# Mutating a minibinder against thioredoxin

The target is thioredoxin from *Larkinella rosea*.

Target sequence: MKYSDSRPHPAPIAKAVLLIFMPPERTARSQRASVRSLANSLQQHLGNQARVLKIDEATQPDVFRSFEITQTPSFVLVRQGVELWRQVGMTDEELLTLLSKRLQTS

Starting binder sequence: MKLKLSKRKSKHLRNLFEENREVIERYYDLSEEERERRLAGIDDEDERNKIRTLVELFLAIYPAEEQ

A model of the two together, with the target as the first chain:
């Protein structure tokens, strides 16, 4: 099976990915714990609409570079190869509501 | 592998998948249970996490065509 032959077809609704670029463990321990709790809550509420992936620069610097992440935490929502939304830093907005709205927009 | 991405997607995502093509090809069409079983055979936790992330990201962009 070839990746290059994946053509756009009418397919089942594709699951989205929410990338959460984590604060470093040694220098932002309290913020990292808060973001971890947020990530777990988001995964539970998003269910099958999205997969939440936590990314650490220490172990996955190529993912940081690929998305050009220079500050943490950062949040990037991707679906069907399209970046739908990104945010740098924590926000006062309820993130679940914002993400749910973005996931309903094609 | 040639990826169809919108121009908002960075070329970096394409490069990430190409640089890790062999790893992705080993795991992408396995069930999650089989992937975790194979990953459990890898001693390095960082390598396990890297593979898991690459495959999950790839599948979210190119869902499996098993139907």
């Amino acid at each position: 099976m070839k990746y290059s032959d994946s053509r756009p077809h009418p397919a089942p609704i594709a699951k989205a990915v929410l990338l959460i670029f984590m604060p470093p463990e040694r220098t932002a321990r309290s913020q990292r714990a808060s973001v971890r709790s947020l990530a777990n809550s988001l995964q539970q509420h998003l269910g099958n609409q999205a997969r939440v992936l936590k990314i650490d620069e220490a172990t996955q610097p190529d993912v940081f570079r690929s998305f050009e992440i220079t500050q943490t935490p950062s949040f990037v929502l991707v679906r069907q190869g399209v970046e739908l939304w990104r945010q740098v830093g924590m926000t006062d907005e309820e993130l679940l509501t914002l993400l749910s709205k973005r996931l309903q927009t094609s | 592998m040639k990826l169809k991405l919108s121009k908002r997607k960075s070329k970096h995502l394409r490069n990430l998948f190409e640089e890790n093509r062999e790893v992705i090809e080993r795991y992408y069409d396995l069930s999650e249970e089989e992937r975790e079983r194979r990953l459990a055979g890898i001693d390095d936790e960082d390598e396990r996490n890297k593979i898991r992330t690459l495959v999950e990201l790839f599948l979210a962009i190119y869902p499996a065509e098993e139907q």

The structures and binding effects described here may be plausible, but all are computed predictions, not measurements.

## Round 1: His12Arg

What happens when His12, in the binder's first helix, becomes arginine? Predicted binding is essentially unchanged. Histidine rests against target Ser66. Arginine keeps that contact in a shifted pose, adding a hydrogen bond to the target's Arg65 backbone and a salt bridge to its Glu68. Such polar contacts may only repay the cost of shedding water. The starting design remains the template, the best design so far, on which each round builds.

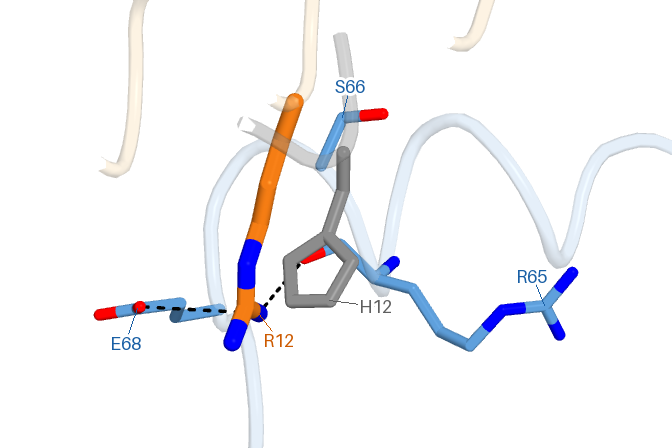
His12Arg, with the old binder overlaid on the new pose, showing the old side chain in gray, the new in orange, and target Arg65, Ser66 and Glu68 in blue. Each close-up shows one of several predicted models, with close polar atoms joined by dashes; the text follows the consensus of the predictions, so the two can differ.

## Round 2: Glu25Val

Does removing a charge farther along that helix, with Glu25Val, matter? The calculation has no real preference. Neither side chain holds a contact with the target. The pose shifts, bringing binder Lys9 to target Glu83 and binder Lys50 to target Gln60, but the template stays.

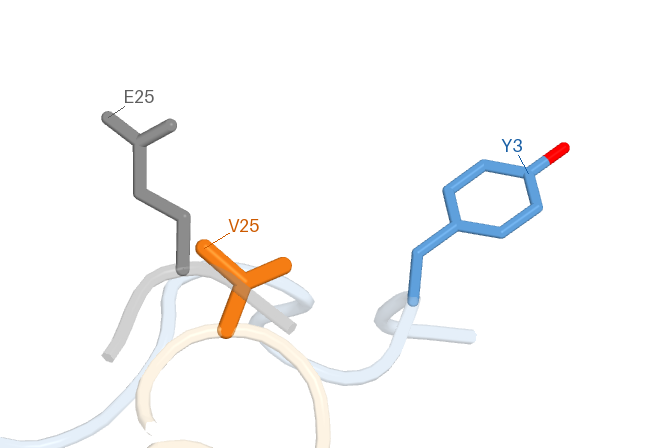
Glu25Val, with target Tyr3.

## Round 3: Glu66Met

What about Glu66Met, at the end of the third helix? Predicted binding is stronger, and this becomes the template. Neither residue steadily touches the target. Elsewhere, binder Arg8 and Lys9 gain salt bridges to target Glu68 and Glu83, respectively, and binder Lys50 meets target Gln60. Each of these appeared earlier without benefit, so the contacts offer no clear explanation.

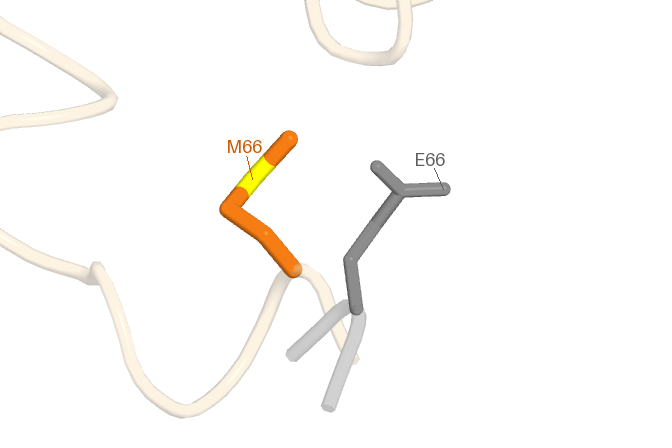
Glu66Met, with the old binder overlaid on the new pose and no target residue near enough to draw.

## Round 4: Ala64Leu

How does a larger hydrophobic residue fare nearby, in Ala64Leu? The predicted effect is negative, so alanine stays. Position 64 has no lasting target contact either way. The salt bridge from binder Arg8 to target Glu68 disappears, which may point to an indirect cost.

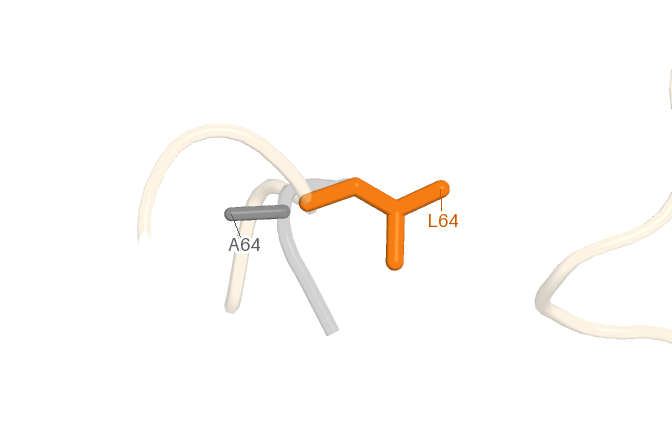
Ala64Leu, with no target residue near enough to draw.

## Round 5: Leu16Thr

What follows from Leu16Thr in the first helix? Predicted binding is weaker. Leucine lies against target Asp62 and Val63, whereas threonine reaches only Asp62. Binder Lys9 picks up target Phe67, while binder Arg52 loses target Leu53. The shorter, more polar threonine probably covers the patch at Val63 less well, and the template keeps leucine.

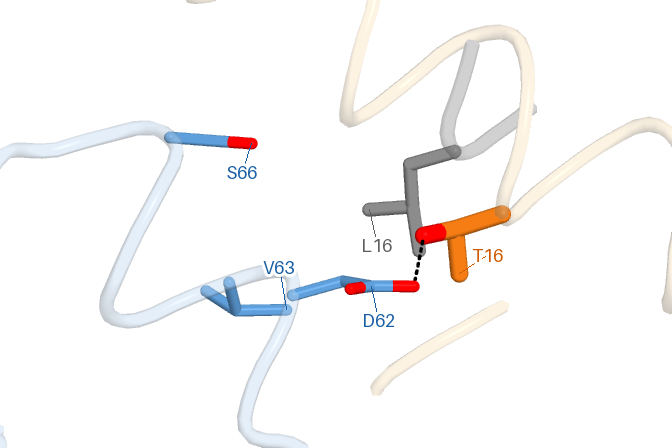
Leu16Thr, with target Asp62, Val63 and Ser66.

## Round 6: Leu13His, Arg52His, Thr53Ser and Glu56Asn

What if Leu13His in the first helix joins Arg52His, Thr53Ser and Glu56Asn in the third? The calculation heavily disfavors the set, and it is dropped. In the template, Leu13 covers target Ser66 and Phe67, Thr53 meets target Ile55 and Gln60, and Arg52 and Glu56 lie against target Arg51 and Leu53. The variant cannot be placed reliably, so its contacts are unknown. Disrupted hydrophobic packing is plausible, but no single mutation can be blamed.

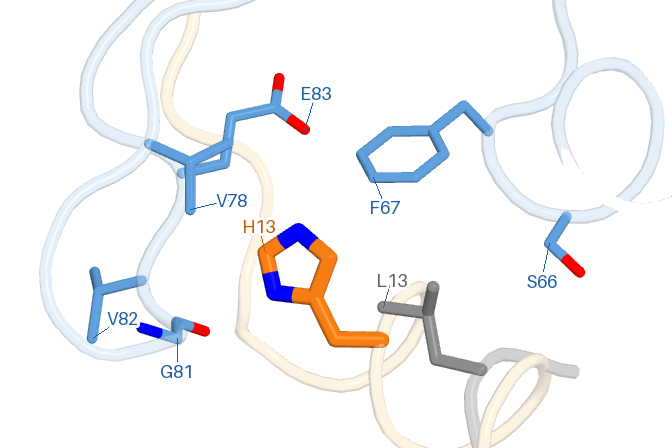
Leu13His, with target Ser66, Phe67, Val78, Gly81, Val82 and Glu83.

## Round 7: Asn49His

Does Asn49His, in the third helix, change anything? The predicted effect is about neutral. Asparagine grazes target Gln60, while histidine hydrogen-bonds to the backbone of target Lys54. Among other changes, binder Leu3 gains a backbone hydrogen bond with target Glu83, and binder Glu36 loses its salt bridge to target Arg51. Gains and losses may cancel, and the template stands.

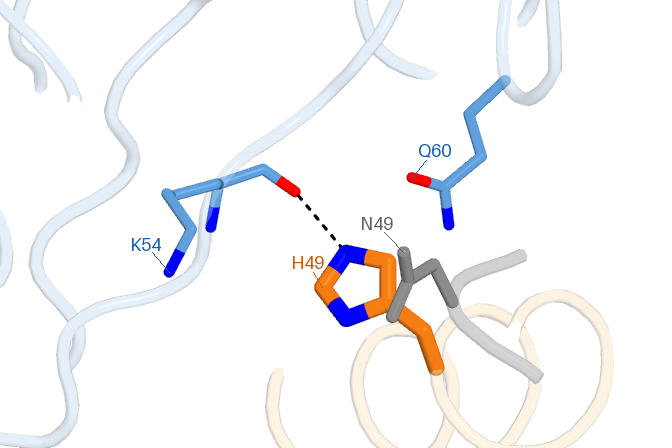
Asn49His, with target Lys54 and Gln60.

## Round 8: Lys2Ala, Arg8Thr, His12Gln and Leu57Gln

How do Lys2Ala in the opening loop, Arg8Thr and His12Gln in the first helix, and Leu57Gln in the third fare together? Predicted binding is far weaker, and none is kept. In the template, Lys2 has no steady partner, Arg8 pairs with target Glu68, His12 touches target Ser66, and Leu57 sits against target Phe67. No trustworthy pose emerges for the variant. A polar amide beside that aromatic ring could be costly, though this round cannot isolate it.

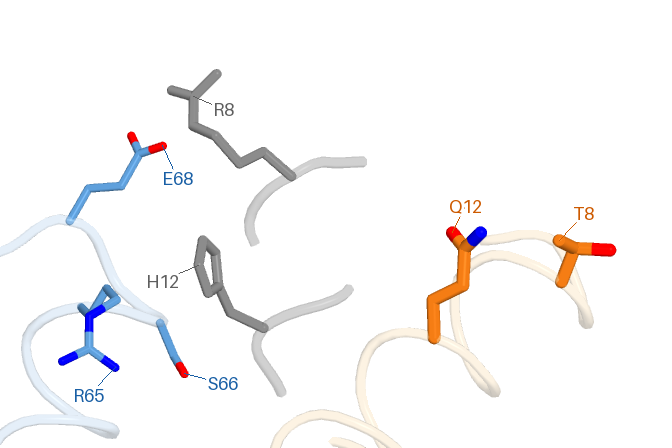
His12Gln and Arg8Thr, with the variant overlaid on the earlier design's pose beside target Arg65, Ser66 and Glu68.

## Round 9: Lys9Thr

What does a shorter, uncharged side chain do in the first helix, with Lys9Thr? The predicted effect is large and positive, giving a new template. Lysine touches target Glu68 and forms a salt bridge with target Glu83, but also sits near the target's positive Arg86. Threonine instead hydrogen-bonds to the backbone of target Ser66 and nestles against both that residue and Phe67. A closer fit and relief from repulsion probably outweigh the lost bridge.

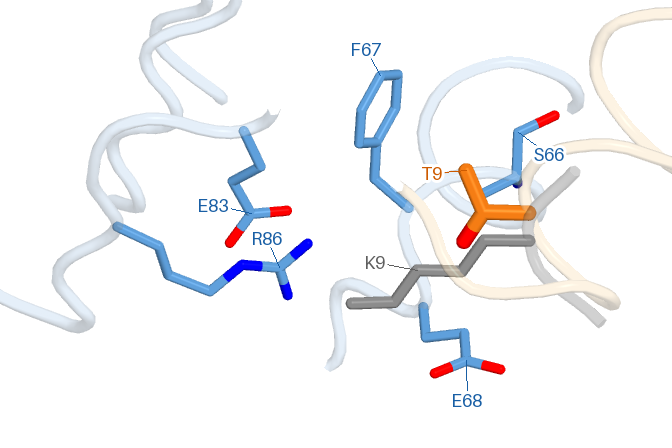
Lys9Thr, with target Ser66, Phe67, Glu68, Glu83 and Arg86.

## Round 10: Arg14Glu

Does reversing a charge in the same helix, with Arg14Glu, register? Predicted binding stays about level, and the template keeps arginine. Neither residue engages the target steadily, which probably explains the tolerance.

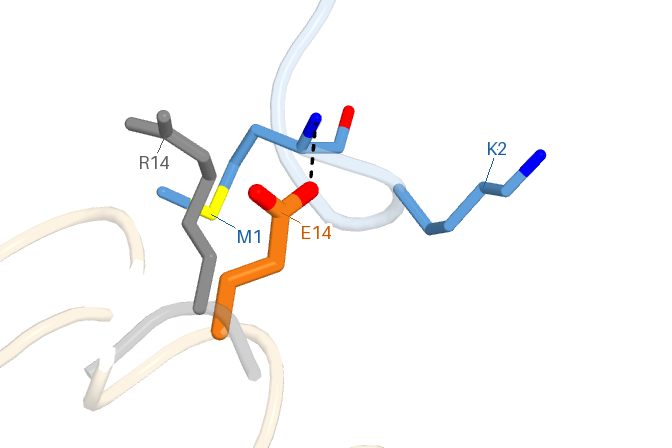
Arg14Glu, with target Met1 and Lys2.

## Round 11: Glu32Ala, Arg52Tyr, Ile61Pro and Pro63Leu

What comes of Glu32Ala in the second helix with Arg52Tyr, Ile61Pro and Pro63Leu in the third? The set is neither favored nor disfavored by the calculation, so the template holds. In a different pose, Ala32 gives up salt bridges to target Lys15 and Arg51, and Leu63 loses proline's contact with target Gln80. Tyr52 replaces a like-charge encounter with target Arg51 by a hydrogen bond, while Pro61 settles against target Ala14 and Gln80, where isoleucine made only glancing contacts. These changes may offset one another.

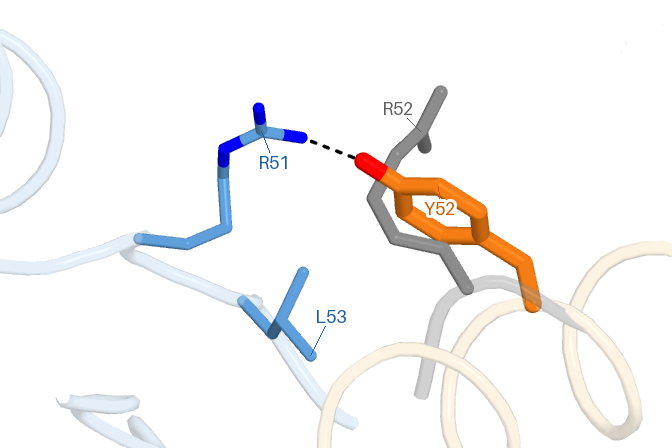
Arg52Tyr, with target Arg51 and Leu53.

## Round 12: Lys2Glu, Arg8Lys, Glu36Asn and Pro63Asn

And Lys2Glu, Arg8Lys, Glu36Asn and Pro63Asn, spread over the opening loop and all three helices? They weaken predicted binding and are set aside. Position 2 still touches target Val82, but Lys8 meets target Glu68 without arginine's salt bridge. Asn36 loses the bridge to target Arg51, Asn63 loses target Gln80, and binder His12 and Arg52 also shed contacts. The cost may be cumulative.

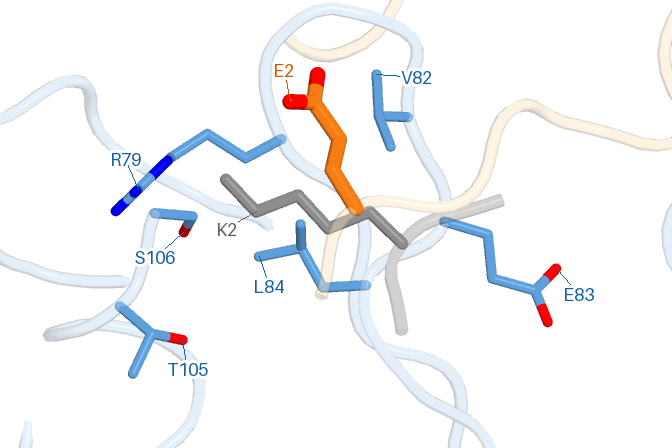
Lys2Glu, with target Arg79, Val82, Glu83, Leu84, Thr105 and Ser106.

## Round 13: Lys2Pro, His12Glu, Glu56Leu and Ile61Val

Where do Lys2Pro in the loop, His12Glu in the first helix, and Glu56Leu and Ile61Val in the third lead? The calculation favors them, and all four enter the template. Position 2 moves from target Val82 to Leu84. Glu12 forms a salt bridge with target Arg65, which histidine simply lay against. Leu56 gives up a salt bridge to target Arg51 but still rests on it and on Leu53, and Val61, like isoleucine, only brushes the target. Charge pairing at 12 and nonpolar packing at 56 are plausible contributors, but neither is tested alone.

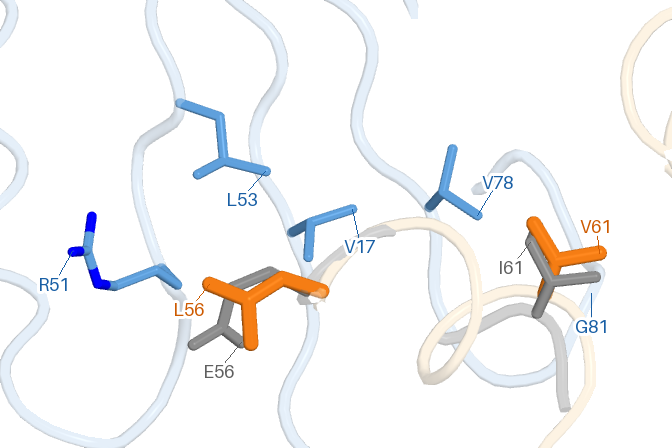
Glu56Leu and Ile61Val, with target Val17, Arg51, Leu53, Val78 and Gly81.

## Round 14: Leu13Ser

What does Leu13Ser do on its own in the first helix? Predicted binding is much weaker, so leucine stays. Where leucine covers target Ser66 and Phe67, serine scarcely reaches Ser66. The pose shifts, and binder Pro2, Leu3 and Leu5 lose their respective contacts with target Leu84, Glu83 and Gly81. Leu13 thus appears to be a hydrophobic anchor that also helps position the loop, consistent with round 6.

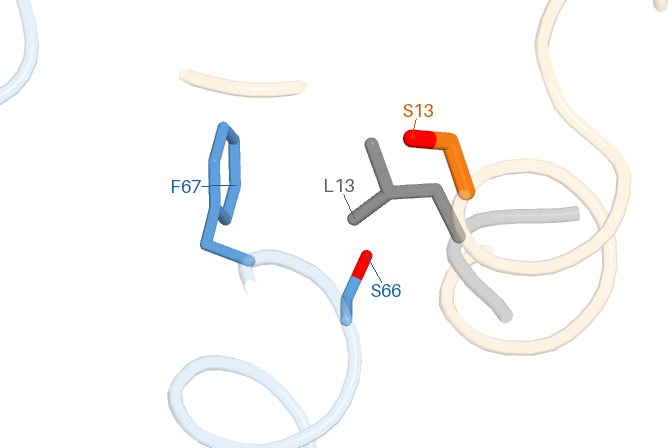
Leu13Ser, with target Ser66 and Phe67.

## Round 15: Leu56Tyr

How is an aromatic ring received in the third helix, with Leu56Tyr? Predicted binding hardly moves. Tyrosine keeps leucine's contacts with target Arg51 and Leu53 and adds a hydrogen bond to Arg51, while binder Thr53 gains one to target Gln60. The shared packing seems to matter more than the added bonds. Leucine remains in the template.

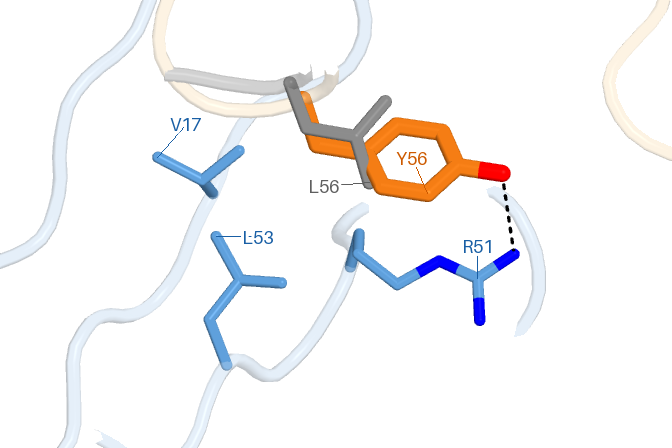
Leu56Tyr, with target Val17, Arg51 and Leu53.

## Round 16: Glu32Lys

What does a charge reversal in the second helix, Glu32Lys, bring? Its predicted effect is negative, and glutamate is retained. Glutamate forms a salt bridge with target Arg51, whereas lysine finds no steady partner, and binder Arg52 loses target Leu53. Alanine also gave up the bridge in round 11 at no net cost, albeit amid other mutations, so the added positive charge may be part of the penalty.

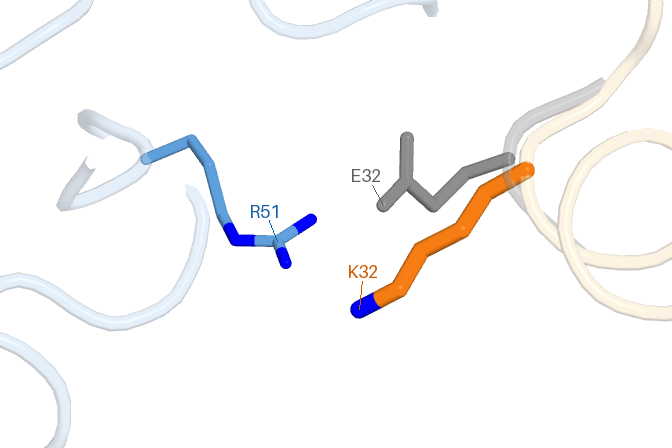
Glu32Lys, with target Arg51.

## What this target wants from a binder

The best design is the template from round 13, carrying Lys2Pro, Lys9Thr, His12Glu, Glu56Leu, Ile61Val and Glu66Met. Its predicted binding is far stronger than the starting design's, and its interface is modelled with confidence.

Final binder sequence: MPLKLSKRTSKELRNLFEENREVIERYYDLSEEERERRLAGIDDEDERNKIRTLVLLFLAVYPAEMQ

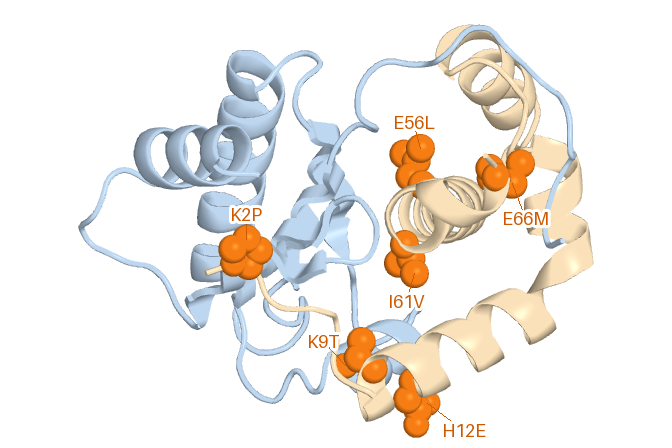
The final complex, with the target in pale blue, the binder in pale orange and side chains that differ from the start as orange spheres.

The predictions favor close packing around target Ser66 and Phe67, supplied by a small hydrogen-bonding threonine at binder position 9 and leucines at 13 and 57. Leucine is also preferred to threonine at 16, beside target Asp62. Either leucine or tyrosine at 56 suits target Arg51 and Leu53, while binder Thr53 and Ala60 cover target Ile55 and Val17, respectively. Backbone hydrogen bonds join binder Leu3 to target Glu83, and binder Ala60 to target Gln80 and Gly81.

Around this packing, the favored design matches charges: binder Arg8 with target Glu68, binder Glu12 with target Arg65, and binder Glu32 and Glu36 with target Arg51. The predictions argue against lysine at 9 or 32 and against polar replacements for the leucines at 13, 16 and, less certainly, 57. An extra hydrogen bond or salt bridge does not, by itself, reliably strengthen predicted binding.